The target was a DUF523 domain-containing protein.

Target sequence: MKKILVSSCLLGAPVRYDGKGQELAHPQITTWQLQGRIMPLCPEVAGGLPIPRAPAEIRHGKVITNDDEDVTAAFRLGAKKALQLCMSHNIRFALLKESSPSCGRNTIYDGSHQGIKVAGMGLTAALLEQNGIKVFSEIQMPALLKALAAC

Starting nanobody, numbered sequentially along the chain: QVQLQESGGGLVQAGSSLRLACAATGSFFSDFIFGWYRQAPGKQRGMVAIIDDDGDTDYADSVKGRFTISRDNAKNTVYLQMNSLKPEDTATYYCHAASWGFGGGRGVVYQYWGQGTQVTVSS

A model of the two together, with the target as the first chain:
């Protein structure tokens, strides 16, 4: 069975900037886990960022923390590692965390650190899509399931 | 278990160079991504440079062209060459090591910090 790349925080891993997870309670996740189909990754941590770390948002094409530090480099490295993992394991689908500056598929925060969302993609989501990997967020589970069934 | 020890910090004048070293002890050095982070008083710890397990590097924009990260897997040591130092580079510099494992079905991170070394750049 083909593997699916999944943001580790959606699996409950404590990898978010504040050291928490954000487990998605969906029966399909349990099914994929039992089938051994999950390839877990946190691109921010895979890019070398520590836990905990300052929260970051995309601003003018860069990833900037709430105290104005530029962490774009780590985000780019994490995106590259996600793509390398997908290529090496023939992964064609990813389930990534919505609104993350790395993983957001449909929305990101606007860079103001004020909780304002805009249309956009995180750095990892964008790189994967550019390379033919279909990215879905947790708000798009039915669409992901439909896409997997068409294969 | 990994332990990290930084060295090479000091007080220098603007325009000078310093070379920081991070000696790592323990197993699996070659599996880790290493980074240098810095923290000035009143600021959060910020990323400076990263080198992955394949030797690929990236840098914060504020240090690009001036700083170079490298690793010597035979000596279990990571370096930060800092050229053209500026007063705004004054900070405590920390070595960070991280490795991503797929154990447990959701992923596991292993991470370690050094104690830090002070770099002070006078104008």

All structures, and all gains, losses and unchanged outcomes, were computed rather than measured.

## Candidate 1

Ile33Val and Phe102Val shortened two nanobody side chains: Ile33 in CDR1 had touched target Gly48 and Lys81, and Phe102 in CDR3 target Met39, Pro40 and Leu85. Predicted affinity was essentially unchanged, so the starting design remained the current lead. Val33 met target Ala46 and Gly48, while Val102 had no lasting partner. New contacts, including a salt bridge from binder Asp54 to target Lys81, may have compensated.

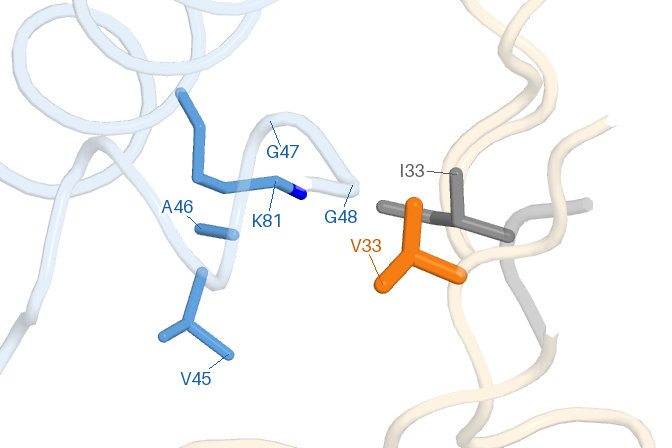
Ile33Val near target Ala46, Gly48 and Lys81, with the old side chain gray, the new one orange and target residues blue. Throughout, dashed lines are the polar contacts of just the one model drawn; the text follows the consensus of the predictions, so the two can differ.

## Candidate 2

Phe102Trp enlarged the ring lying against target Pro40, and Gly107Asp added charge where glycine had grazed target Ser8, Ala13 and Pro40. The modelled interaction became much weaker. No reliable binding arrangement emerged, possibly because CDR3 was crowded near target Pro40.

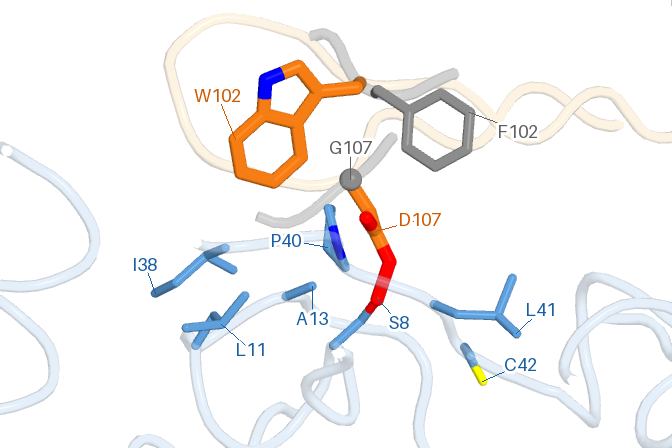
Phe102Trp and Gly107Asp near target Ser8 and Pro40.

## Candidate 3

Gly107Lys replaced the same glycine, while Val109Thr introduced a hydroxyl where valine had rested on target Val45. This candidate was a far poorer predicted binder. It could not be placed with confidence; either positive charge or added polarity may have suited this largely nonpolar surface badly.

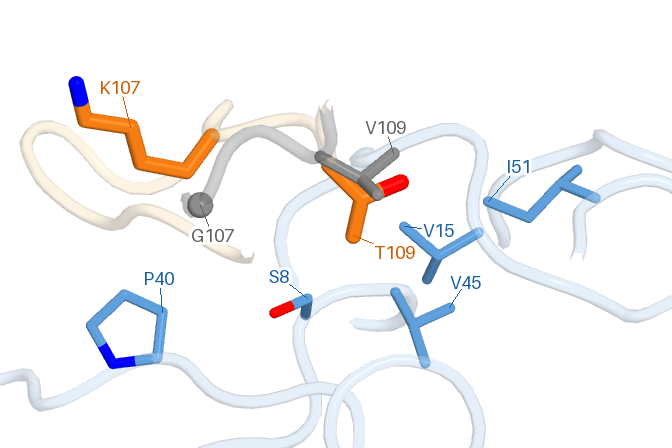
Val109Thr and Gly107Lys near target Ser8, Pro40 and Val45.

## Candidate 4

Ile33Gln, His96Leu and Arg106Val came together. Ile33 had touched target Gly48, His96 had hydrogen-bonded to that glycine's backbone and met target Pro50, and Arg106 had hydrogen-bonded to target Ser8 and Gly12. Predicted affinity was much lower. Lost hydrogen bonds were a plausible cause, but the complex was too uncertain to tell.

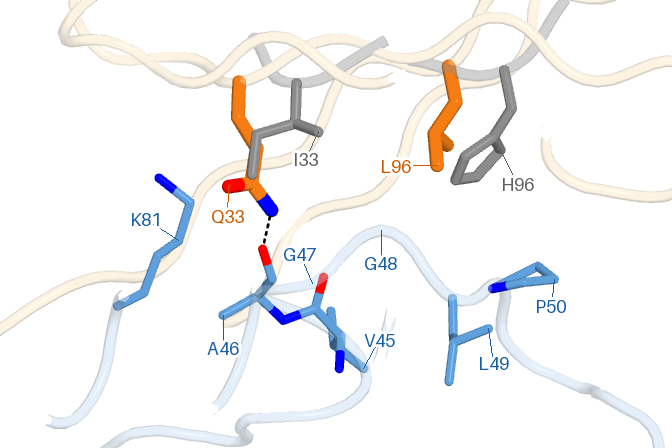
Ile33Gln and His96Leu near target Gly48 and Pro50.

## Candidate 5

Asp52Gly removed a CDR2 side chain that touched target Leu77 and formed a salt bridge with target Lys81; Gly105Glu replaced a glycine skimming target Leu11, Ile38 and Pro40. The pair was predicted to diminish binding sharply. No dependable complex resulted, perhaps through loss of the charge pair or poor accommodation of the glutamate.

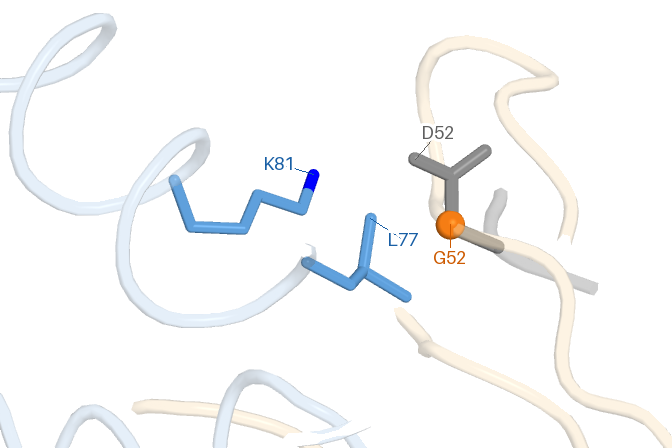
Asp52Gly near target Leu77 and Lys81.

## Candidate 6

Tyr59Trp altered a CDR2 residue in faint contact with target Ala73, and Val109Ala trimmed the side chain on target Val45. The result was a better predicted binder and became the current lead. Both new residues made only marginal contact, but binder Ile50 now met target Ala73, and binder Ala98 met target Gly48. The benefit may therefore have come from a resettling of the interface.

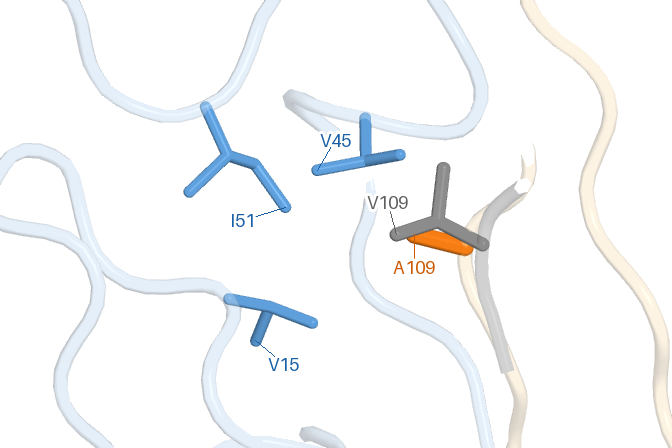
Val109Ala near target Val45 and Ile51.

## Candidate 7

Asp58Ala and Arg106Leu removed two charges. Asp58 in CDR2 had touched target Ala73 and paired with target Arg76, while Arg106 had lain along target Leu11, Gly12 and Ala13. The modelled interaction grew stronger, and both edits were carried forward. Ala58 sat against target Ala73 and Leu77, whereas Leu106 only brushed the surface. A small nonpolar group plausibly suited that helical patch, although neither edit was tested alone.

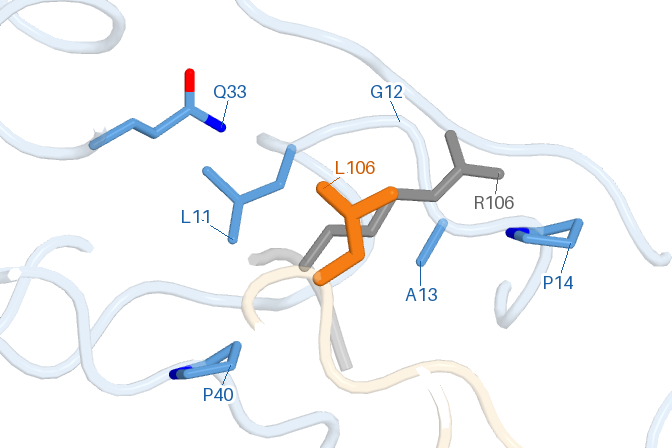
Arg106Leu near target Leu11, Gly12 and Ala13.

## Candidate 8

Ile33Trp, His96Met and Gly107His changed residues that had contacted, respectively, target Ala46 and Gly48, target Pro50 and, lightly, target Ser8 and Pro40. Predicted affinity fell far below that of the current lead. The nanobody found no convincing position, possibly because larger side chains could not fit so close to the target backbone.

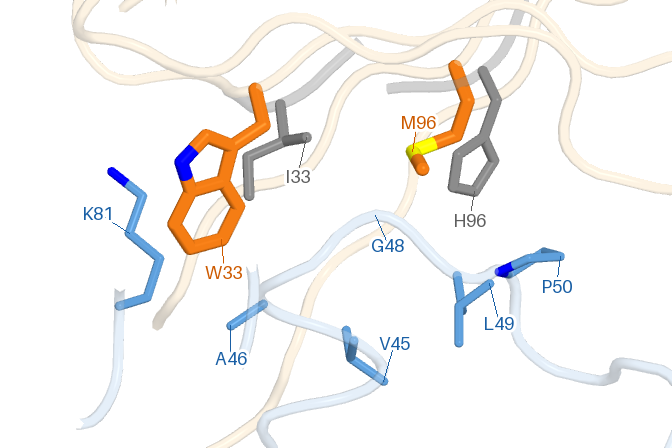
Ile33Trp and His96Met near target Ala46, Gly48 and Pro50.

## Candidate 9

Ala98Leu and Gly105Ser enlarged two CDR3 residues. In the current lead, Ala98 had no persistent contact, and Gly105 scarcely reached target Leu11 and Pro40. The edits were predicted to boost binding and were kept. Leu98 reached target Val45 and Gly48, probably filling nonpolar space, while Ser105 remained peripheral. A salt bridge between binder Asp61 and target Lys62 may also have contributed.

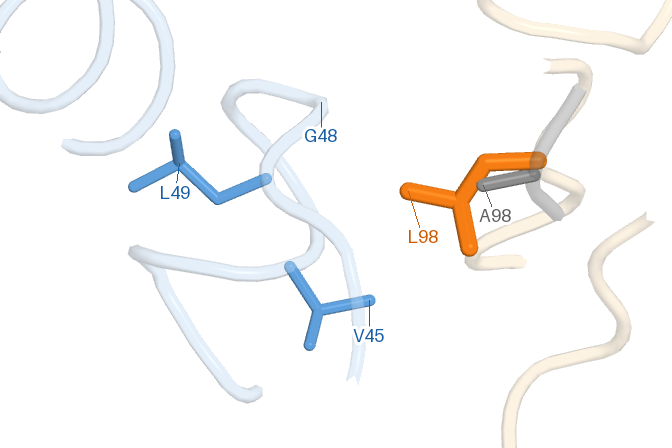
Ala98Leu near target Val45 and Gly48.

## Candidate 10

Trp100Arg, Gly107Glu and Ala109Val all lay in CDR3. Trp100 had rested on target Leu41, Ala46 and Lys81; Gly107 had hovered near target Ser8 and Pro40, and Ala109 near target Val45 and Ile51. Predicted affinity was higher, making this the current lead.

Glu107 hydrogen-bonded to target Ser8 and the backbone of target Cys42, and lay against target Pro40 and Leu41. Arg100 met target Val45 and Ala46, Val109 covered target Val45 and Ile51, and binder Ser105 gained a hydrogen bond to target Gln33. Glutamate may have reached donors that the shorter aspartate could not, but the accompanying edits differed, so it could not take sole credit.

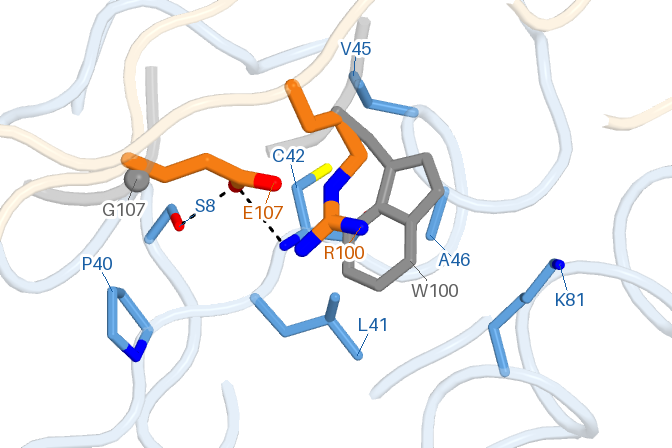
Gly107Glu and Trp100Arg near target Ser8, Cys42, Val45 and Ala46.

## Candidate 11

Asp52Phe, Glu107Asn and Val109Ser replaced, in turn, a salt-bridge partner of target Lys81, the hydrogen-bond partner of target Ser8 and Cys42, and a nonpolar neighbour of target Val45 and Ile51. A much poorer predicted binder resulted. Its placement was unresolved, and losing any of these three interactions could have been responsible.

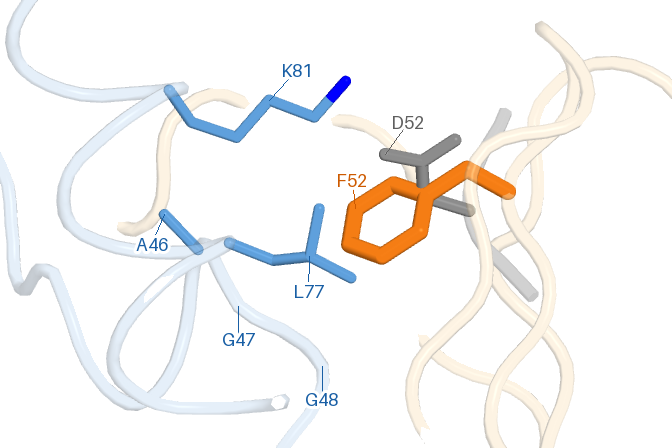
Asp52Phe near target Leu77 and Lys81.

## Candidate 12

Ile50Lys and Leu98Glu put charges where the binder had touched target Gly48 and Val45, respectively, and Val109Ile added bulk beside target Val45 and Ile51. The modelled interaction weakened greatly. No trustworthy structure was obtained, but the cost of burying charges seemed a likelier cause than one extra methyl group.

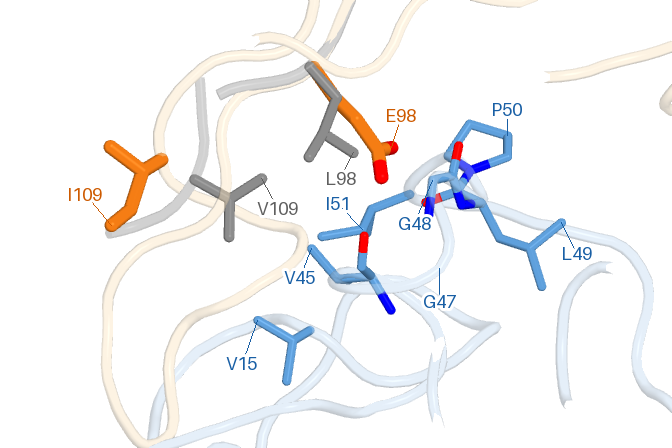
Val109Ile and Leu98Glu, superimposed on the earlier design's pose, near target Val45, Gly48 and Ile51.

## Candidate 13

Ser105Tyr and Val109His introduced rings where serine had engaged target Gln33 and Ile38, and valine target Val45 and Ile51. Predicted affinity was lower. Tyr105 kept the hydrogen bond to target Gln33 but lost target Ile38, His109 exchanged target Ile51 for Val15, and binder Glu107 parted from target Leu41. The larger residues may have nudged the loop out of place.

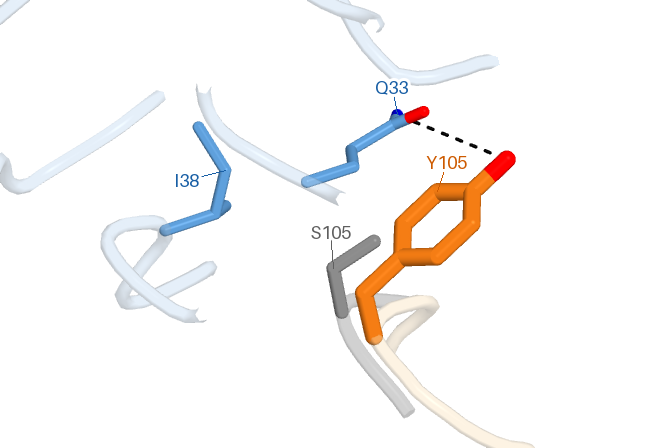
Ser105Tyr near target Gln33 and Ile38.

## Candidate 14

Ile33Thr made a neighbour of target Gly48 smaller and more polar, and Trp59Tyr restored the original residue at a glancing contact with target Ala73. Predicted binding held about level, and neither edit was adopted. Thr33 only grazed target Gly48 and Tyr59 remained marginal, suggesting that neither position contributed much.

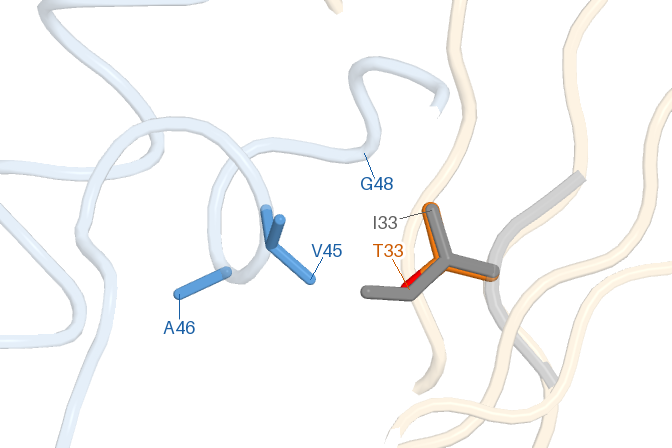
Ile33Thr near target Val45, Ala46 and Gly48.

## Candidate 15

Ile33Thr, again beside target Gly48, was paired with Val108Ile at a CDR3 position lacking a stable contact. The modelled interaction was about as strong as before, and the current lead stood. Thr33 again loosened its contact, and Ile108 found no partner, consistent with minor roles for both.

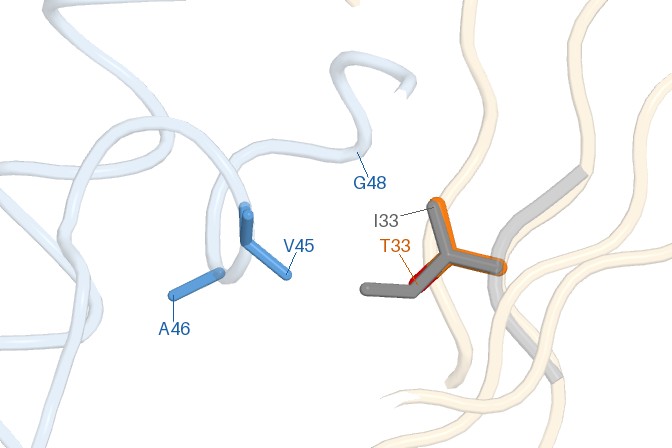
Ile33Thr beside target Ala46 and Gly48.

## Candidate 16

Asp53Ser removed a CDR2 acid paired with target Lys81, while Trp59Tyr again changed the residue skirting target Ala73. Predicted affinity hardly moved, and the edits were not kept. Ser53 made no lasting contact and Tyr59 stayed peripheral. Binder Asp52 and Asp54 also paired with that lysine, probably making Asp53 dispensable.

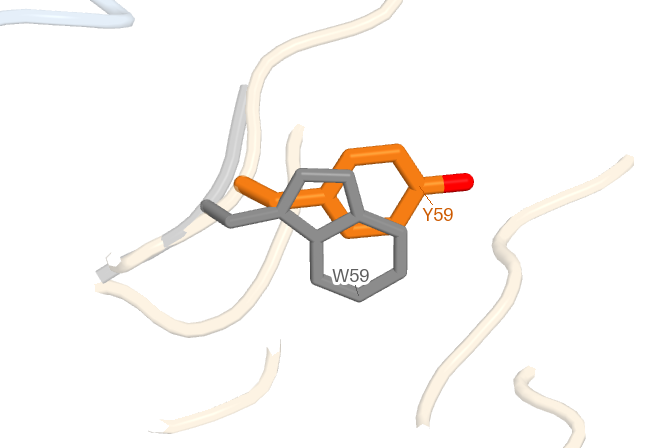
Trp59Tyr, with no target residue close enough to be drawn.

## The resulting design

Candidate 10 was the best overall, a far better predicted binder than the starting nanobody, with a confidently modelled interface. It carried Asp58Ala, Tyr59Trp, Ala98Leu, Trp100Arg, Gly105Ser, Arg106Leu and Gly107Glu.

Final sequence: QVQLQESGGGLVQAGSSLRLACAATGSFFSDFIFGWYRQAPGKQRGMVAIIDDDGDTAWADSVKGRFTISRDNAKNTVYLQMNSLKPEDTATYYCHALSRGFGGSLEVVYQYWGQGTQVTVSS

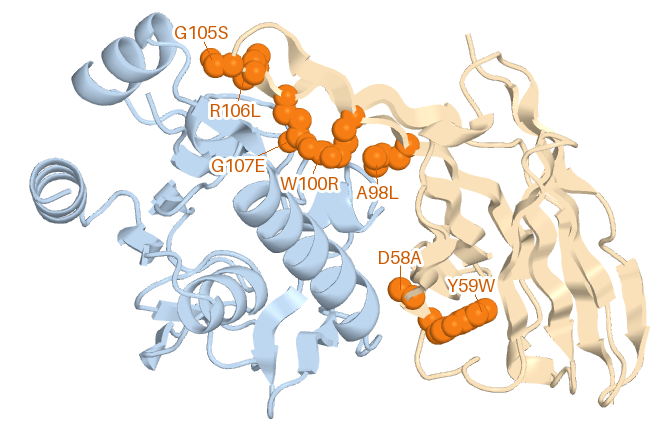
The final complex, with the target pale blue, the binder pale orange and side chains that differ from the start as orange spheres.

The predictions favored a binder that covered the target stretch from Val45 to Ile51 with nonpolar side chains (Ile50, Leu98 and Val109) and surrounded target Pro50 with rings (Tyr37, His96 and Trp113), while binder Tyr37 and Gln111 hydrogen-bonded to the target backbone. Around this core, they favored Glu107 facing target Ser8 and Cys42, a small polar residue at 105 beside target Gln33, Ala58 against target Ala73, and CDR2 acids opposite target Lys80 and Lys81. Binder positions 53, 59 and 108 tolerated modest changes, and position 33 accepted valine or threonine.

The predictions disfavored replacing binder Asp52 or His96, placing charges at 50 and 98, and putting polar residues at 109. Each of these changes came with other edits, so the individual preferences remained inferences.